The target was a DUF2442 domain-containing protein from Spirosoma.

Target sequence: MSPEPVSISELPVLANVWIDDSRVHFDLEDGRSVAWPLSWSVILTNATPEQRQRFSFSAYHVFWDELDEIIGIKNVLYPPTRLTSKQERLAT

Starting antibody Fv, numbered sequentially along each chain: VH: QVQLVQSGAEVKKPGASVKVSCKASGYTFTRSDINWMRQAPGQGLEWMGWIYPLVGNTTYADKFQGRVTFTLDTSISTAYMELSRLRSDDTAVYYCARTLQYYEVLGGGLDIWGQGTLVTVSS VL: DVVMTQSPLSLPVTLGQPASISCRSSQSLLYDDDDSLLHWYLQKPGQSPQLLIYLASNRFSGVPDRFSGSGSGTDFTLKISRVEAEDVGVYYCMQSRKLPHTFGQGTKLEIK

A model of the two together, with the target as the first chain:
Amino acid sequence: MSPEPVSISELPVLANVWIDDSRVHFDLEDGRSVAWPLSWSVILTNATPEQRQRFSFSAYHVFWDELDEIIGIKNVLYPPTRLTSKQERLAT
Amino acid sequence: QVQLVQSGAEVKKPGASVKVSCKASGYTFTRSDINWMRQAPGQGLEWMGWIYPLVGNTTYADKFQGRVTFTLDTSISTAYMELSRLRSDDTAVYYCARTLQYYEVLGGGLDIWGQGTLVTVSS
Amino acid sequence: DVVMTQSPLSLPVTLGQPASISCRSSQSLLYDDDDSLLHWYLQKPGQSPQLLIYLASNRFSGVPDRFSGSGSGTDFTLKISRVEAEDVGVYYCMQSRKLPHTFGQGTKLEIK
Repeated sequence: MSPEPVSISELPVLANVWIDDSRVHFDLEDGRSVAWPLSWSVILTNATPEQRQRFSFSAYHVFWDELDEIIGIKNVLYPPTRLTSKQERLAT
Repeated sequence: QVQLVQSGAEVKKPGASVKVSCKASGYTFTRSDINWMRQAPGQGLEWMGWIYPLVGNTTYADKFQGRVTFTLDTSISTAYMELSRLRSDDTAVYYCARTLQYYEVLGGGLDIWGQGTLVTVSS
Repeated sequence: DVVMTQSPLSLPVTLGQPASISCRSSQSLLYDDDDSLLHWYLQKPGQSPQLLIYLASNRFSGVPDRFSGSGSGTDFTLKISRVEAEDVGVYYCMQSRKLPHTFGQGTKLEIK
């Protein structure tokens, strides 16, 4: 028996990425803009301004290869500070 | 039907250039990166880089920087790879592939591949 | 560049028996707590590669459930629970965590 194709909801893709002194800015194809404080990434916070500007991006990810940092569209919409189902809970 | 259709095989002399086309259909061309890979005869796969059609930005693997150029014609949903100053060790099958669109939140997997374009470089 | 090392490079298998292919990366492929940016492909003789597994463990649409992927970080495994004749070809792992993206050397699966 072959499995049926999995259908998932489509997320918006990145239209632009830019960084100022305090935030990473993500412009999305659907017209929204999201800005992250640099403090949400220890790696970016500890980087020099010049290192922060050396990135490339695709439809789905921003890569800072010198810094070993990557931010995906999923994390843009659901920031990493959110609890996940895999995290062990003390009240289990 | 989602597909990528590549241009036909090419035979080139050393020092020439080759331009391979990759025409997309069945999906929104601008929403997925087009990746380029090559595979020399009897060898493994090698990623050459990608182009993001919505913005037009490119990334080239260092090995190909300065010799390869990715371009687009978005009006016909087509990506192009041009490799210059060809050498005999550039003989390979060249593939285009898109980044997985249905699971794009996490990216990176290549779900649709072109049929491949054999480029033979011989003196 | 992230080096992807596959083992074994040649894998003769009896029909109906299990097969296991290892892929190890020189750097962590973790994207977040749950996902490693590691993908598996099968290239059947004379064909383009086809996606089997994405993000280490998710079967791509239409891939039989005898294929499964596991692992996280640097160590990954592709398993075929019962090898069929149509499974012949070369299996590649690929990482998409860092640029340039890189492939393993390939594992050639043959029926003996």

All structures and binding changes here were computed, not measured.

In round 1, the VH Leu54 to Tyr variant was predicted to bind about as well as the starting design, which remained the reference. The leucine, in CDR-H2, lay against target Ala15 and Glu29. The larger ring kept both and reached target Val13, without a clear benefit in this background.

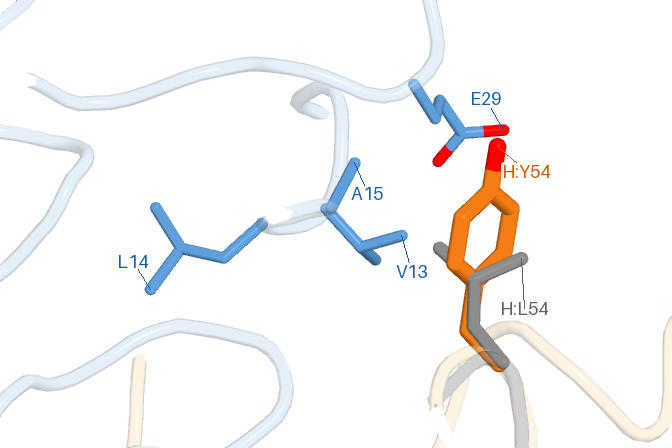
VH Leu54 to Tyr near target Val13, Ala15 and Glu29, with the old side chain gray, the new one orange and target residues blue. Each close-up shows one of several predicted models, with close polar atoms joined by dashes; the description keeps to bonds found in a majority of the models.

In round 2, with VH Asp33 to Glu and VH Leu106 to Pro, predicted binding improved, and the pair entered the reference. The longer glutamate kept a hydrogen bond to the target Ala59 backbone and added one to target Ser58. Proline, which has no backbone NH, gave up the leucine's backbone hydrogen bond to target His61 and settled against target His61, Phe63 and Ile70. The pose shifted too, and neither substitution could be credited alone.

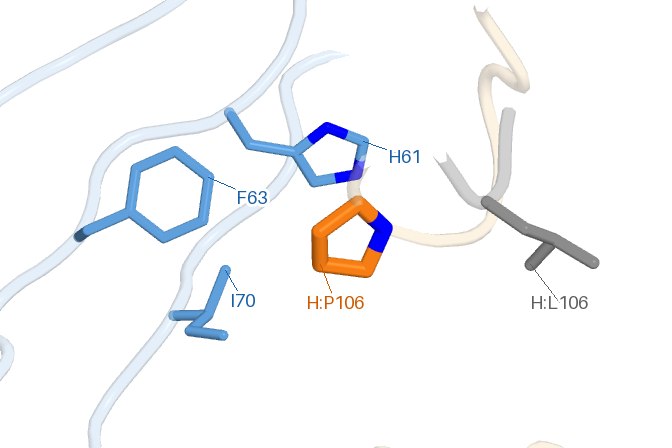
VH Leu106 to Pro beside target His61, Phe63 and Ile70, with the old binder superposed on the new pose.

Round 3 brought VH Tyr52 to Asp and VH Tyr103 to Gly. Predicted affinity fell sharply, and both were discarded. VH Tyr52 had hydrogen-bonded to the target Leu14 backbone and covered target Phe57, Ser58 and Ala59, a patch the aspartate hardly reached. Glycine likewise gave up nearly all the packing against target Ile8, Ser9, Leu11 and Lys74. Losing two broad aromatic surfaces probably explained the drop.

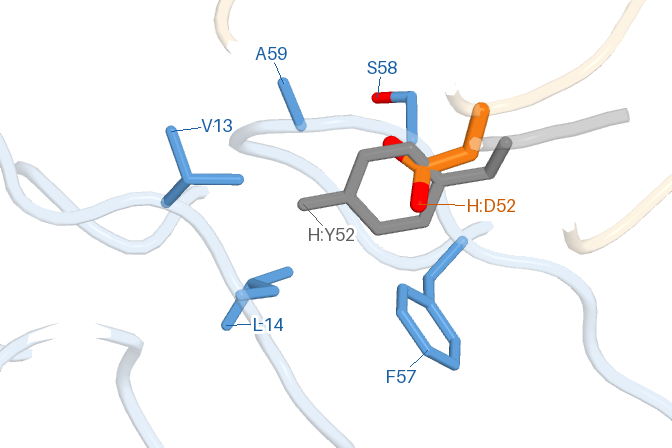
VH Tyr52 to Asp facing target Leu14, Phe57, Ser58 and Ala59.

With VH Asn57 to Val and VH Pro106 to Tyr in round 4, the binder was expected to bind about the same, so the reference stood. Valine still touched target Phe57 but could not hydrogen-bond to its backbone. In a shifted pose, the tyrosine traded contact with target Phe63 and Ile70 for a hydrogen bond to target Lys74. Gains and losses may have cancelled.

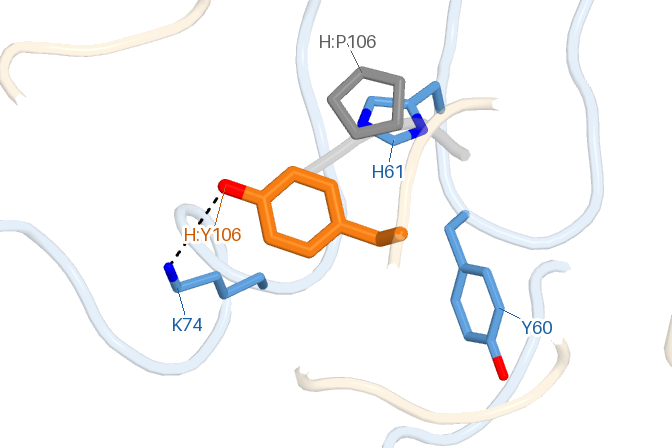
VH Pro106 to Tyr near target Tyr60, His61 and Lys74, with the old binder superposed on the new pose.

Introduced in round 5, VH Val55 to Thr and VL Arg97 to Phe impaired modelled binding and were dropped. Threonine kept the valine's contacts but placed a hydroxyl by the nonpolar target Ala15 and Phe57. Phenylalanine lay against target Asp68 and Ile70, forfeiting the arginine's salt bridge to that aspartate. Either could have hurt, as could the accompanying loss of VH Asn57's contacts with target Phe57.

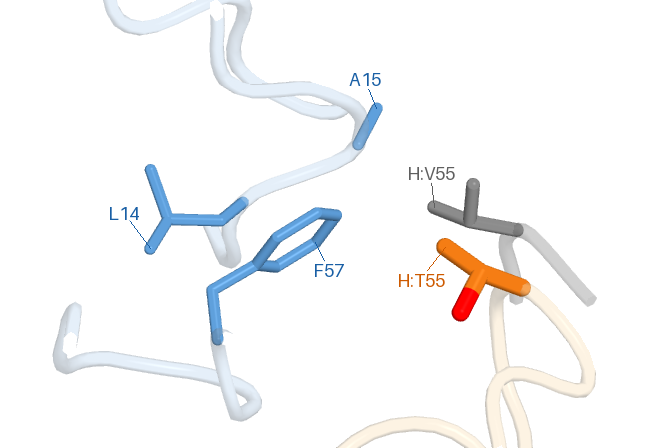
VH Val55 to Thr beside target Leu14, Ala15 and Phe57.

In round 6, VH Leu54 to Tyr came up again and, by the prediction, probably improved binding, so it joined the reference. As before, the ring added target Val13 to its contacts. This time VH Tyr52 also reached that valine, and VH Tyr103 gained hydrogen bonds to the target backbone at Ser7 and Leu11, although VH Glu33 lost its bond to target Ser58. The contrast with round 1 suggested that the benefit depended on the round 2 substitutions, perhaps through their altered pose.

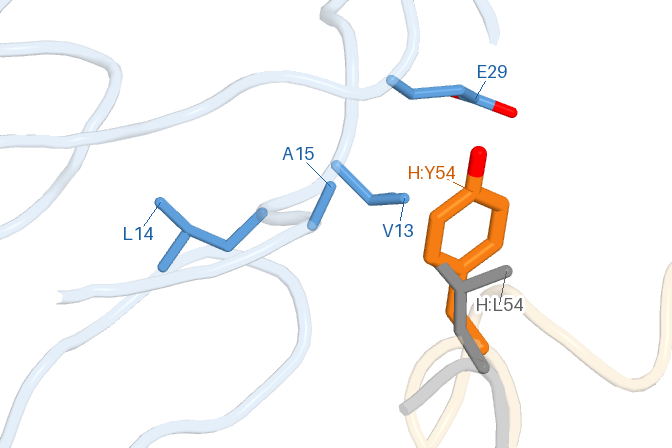
VH Leu54 to Tyr with target Val13, Leu14, Ala15 and Glu29.

The VH Glu104 to Gln variant of round 7 was computed to be roughly equivalent to the reference and was not kept. The neutral amide lost the salt bridge to target Lys74 but stayed against it, while VH Glu33 regained its bond to target Ser58. The charge itself appeared dispensable here.

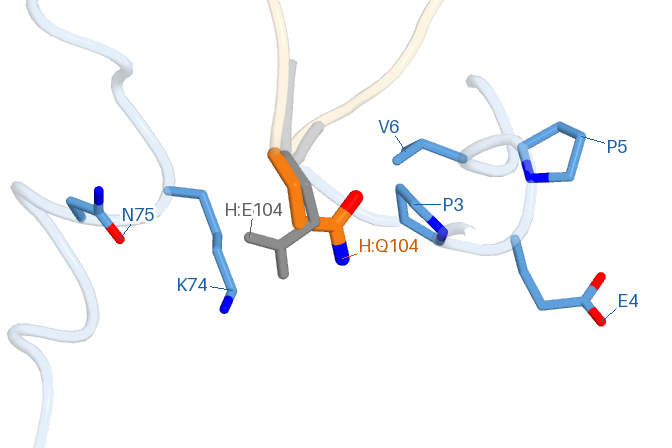
VH Glu104 to Gln near target Val6, Lys74 and Asn75.

In round 8, with VH Pro106 back to Leu, predicted binding held, and proline stayed in the reference. The pose shifted, and leucine met target Ile8, Leu11, Tyr60 and Lys74 instead of His61, Phe63 and Ile70. This part of CDR-H3 seemed to have more than one workable way to pack.

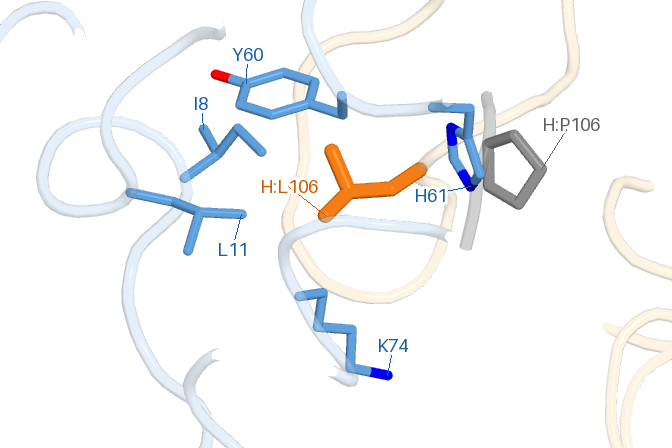
VH Pro106 to Leu among target Ile8, Leu11, Tyr60 and Lys74, with the old binder superposed on the new pose.

Round 9 combined VH Tyr52 to Trp with VH Val55 to Tyr. Computed affinity was far lower, and neither was retained. Tryptophan stopped packing against target Leu14 but kept the bond to its backbone and the other contacts, while the new tyrosine added target Asn16. These small differences did not explain so large a loss, though two bulkier neighbours may have crowded CDR-H2.

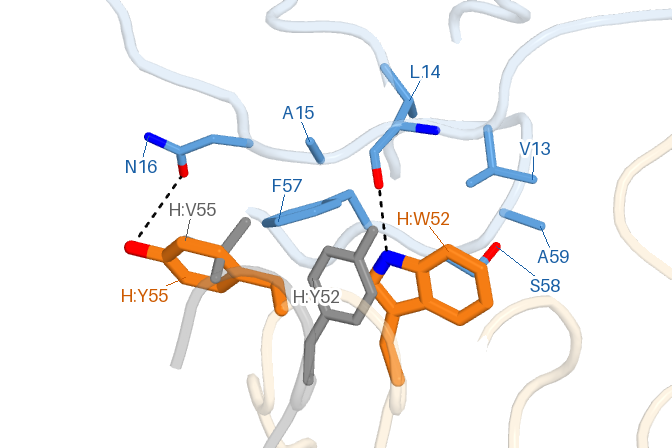
VH Tyr52 to Trp and VH Val55 to Tyr beside target Leu14, Ala15, Asn16 and Phe57.

With VH Tyr52 to Asn and VH Tyr54 to Arg in round 10, the binder was expected to bind much more weakly, leaving the reference unchanged. Asparagine only grazed the patch that tyrosine had covered. Arginine formed a salt bridge with target Glu29 but lost target Ala15. The new charge pair apparently could not make up for the missing aromatic packing.

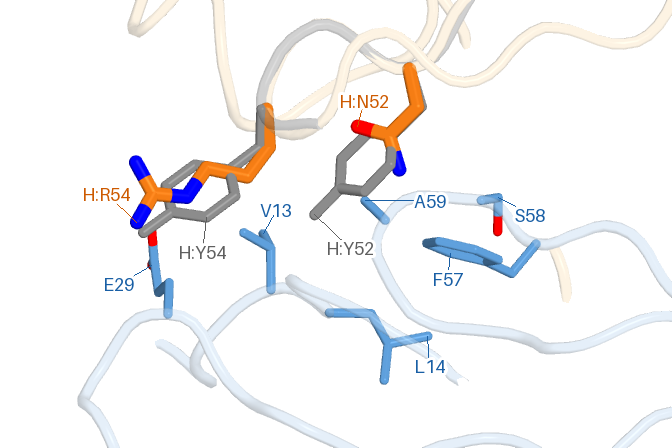
VH Tyr52 to Asn and VH Tyr54 to Arg near target Val13, Leu14, Glu29 and Phe57, with the old binder superposed on the new pose.

Introduced in round 11, VH Tyr102 to Asp and VL Leu99 to Arg improved modelled binding, and both were carried forward. VH position 102 made only glancing contact before and after. The arginine preserved a backbone hydrogen bond to target Asp65, added a salt bridge to it and lay against target Phe63. A long, positively charged side chain suited that acid beside an aromatic ring, making it the likelier contributor, but it was never tested alone.

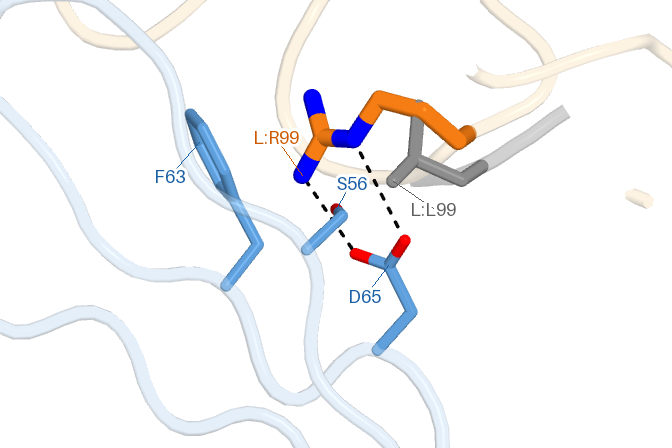
VL Leu99 to Arg with target Ser56, Phe63 and Asp65.

In round 12, VH Arg31 to Tyr with VH Trp50 to Tyr probably impaired binding, according to the prediction, and the reference stood. At VH position 31, a salt bridge to target Glu29 became a hydrogen bond, and bonds to target Tyr60 and the Leu11 backbone vanished. The smaller ring at VH position 50 only brushed target Ser58 and Phe63, where tryptophan had packed. Either loss could have mattered.

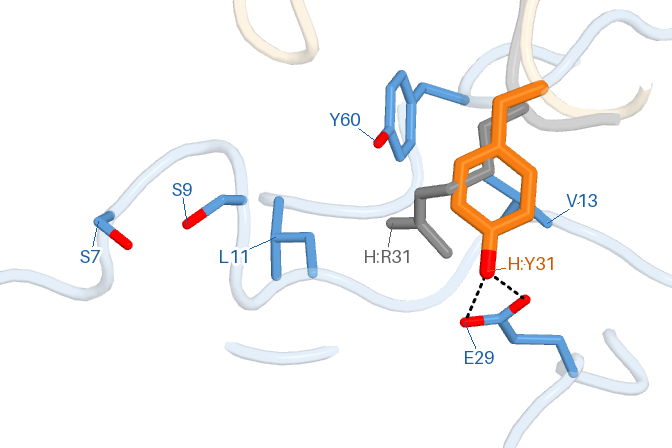
VH Arg31 to Tyr near target Leu11, Val13, Glu29 and Tyr60.

The VH Arg98 to Phe variant of round 13 was predicted to be a weaker binder than the reference and was set aside. Neither side chain touched the target consistently, so direct contacts offered no explanation. An indirect effect through the base of CDR-H3 was possible, since VH Trp50, VL Arg97 and VL Lys98 all lost some packing.

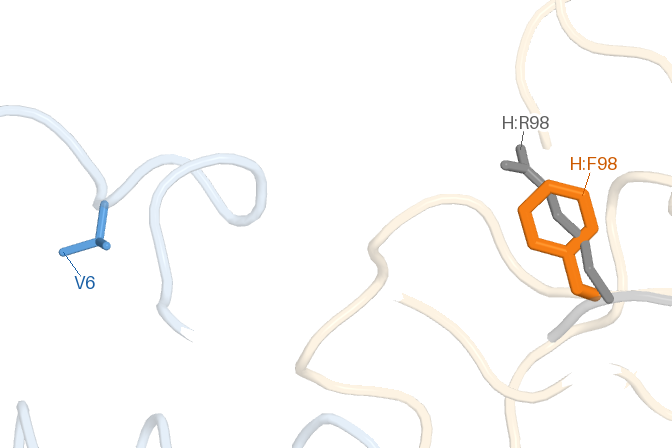
VH Arg98 to Phe, shown with target Val6.

In round 14, with VH Tyr27 to Val and VH Tyr103 to His, predicted binding worsened, and neither was adopted. Histidine hydrogen-bonded to target Tyr60 and the Ile8 backbone, but lacked the tyrosine's backbone bond to target His61 and its contact with target Lys74. VH position 27 had no lasting target contact either way, yet it might have shaped CDR-H1, so the cause remained unresolved.

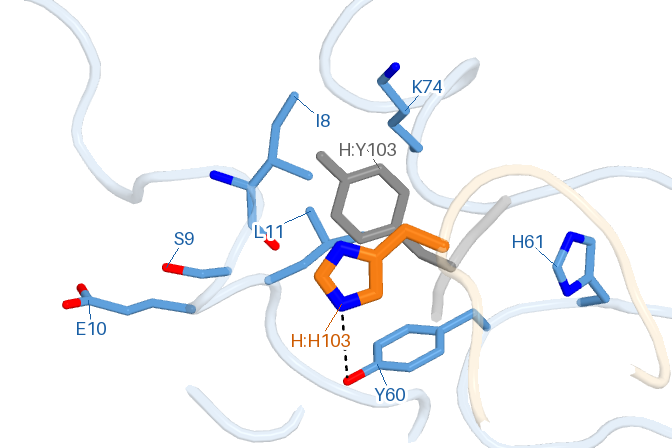
VH Tyr103 to His among target Ile8, Tyr60, His61 and Lys74.

Round 15 tested VH Glu104 to Leu. Computed affinity declined, and glutamate stayed. Leucine touched target Lys74 without a salt bridge, and neighbouring VH Tyr103 lost its backbone bond to target His61. Since glutamine had been tolerated, albeit in an earlier reference, lost polarity or a disturbed loop seemed a better explanation than lost charge alone.

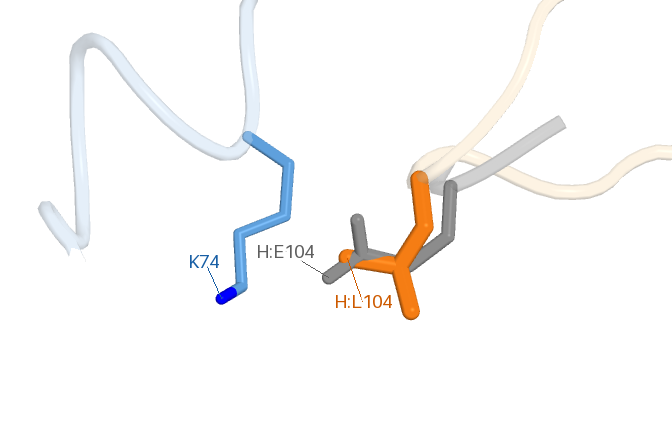
VH Glu104 to Leu beside target Lys74.

The best design overall was the round 11 reference, predicted to bind far better than the start and with a confidently modelled interface. It carried VH Asp33 to Glu, Leu54 to Tyr, Tyr102 to Asp and Leu106 to Pro, plus VL Leu99 to Arg.

Final sequence: VH: QVQLVQSGAEVKKPGASVKVSCKASGYTFTRSEINWMRQAPGQGLEWMGWIYPYVGNTTYADKFQGRVTFTLDTSISTAYMELSRLRSDDTAVYYCARTLQDYEVPGGGLDIWGQGTLVTVSS VL: DVVMTQSPLSLPVTLGQPASISCRSSQSLLYDDDDSLLHWYLQKPGQSPQLLIYLASNRFSGVPDRFSGSGSGTDFTLKISRVEAEDVGVYYCMQSRKRPHTFGQGTKLEIK

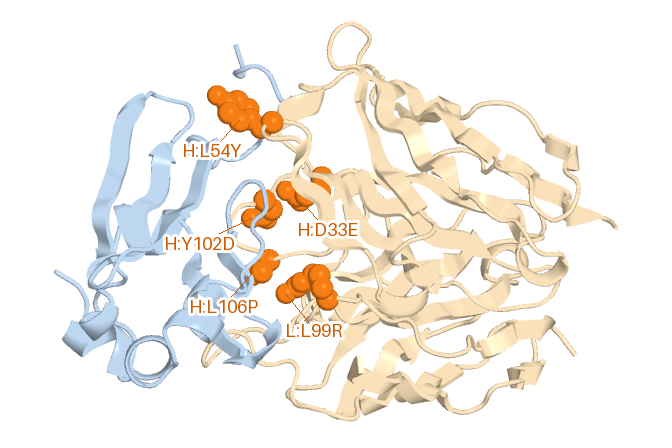
The final complex, with the target pale blue, the binder pale orange and side chains that differ from the start as orange spheres.

For this target, the predictions favored tyrosines at VH 52 and 54 over the patch formed by target Val13 to Ala15 and Phe57 to Ala59. Every large loss involved replacing VH Tyr52, whether with something smaller or larger, though always alongside another substitution. They also favored designs with basic side chains facing the target's acids: VH Arg31 at Glu29, and VL Arg97, Lys98 and Arg99 around Asp65 and Asp68. The preferred designs had large aromatics at VH 50 and 103, glutamate at VH 33, a compact valine at VH 55 and a polar residue at VH 104, whereas VH 106 accommodated several shapes. The changes to avoid were shrinking the well-packed aromatics, enlarging VH 52 and 55 together, putting leucine at VH 104, and exchanging arginines for aromatics, even at VH 98, which made no consistent contact with the target.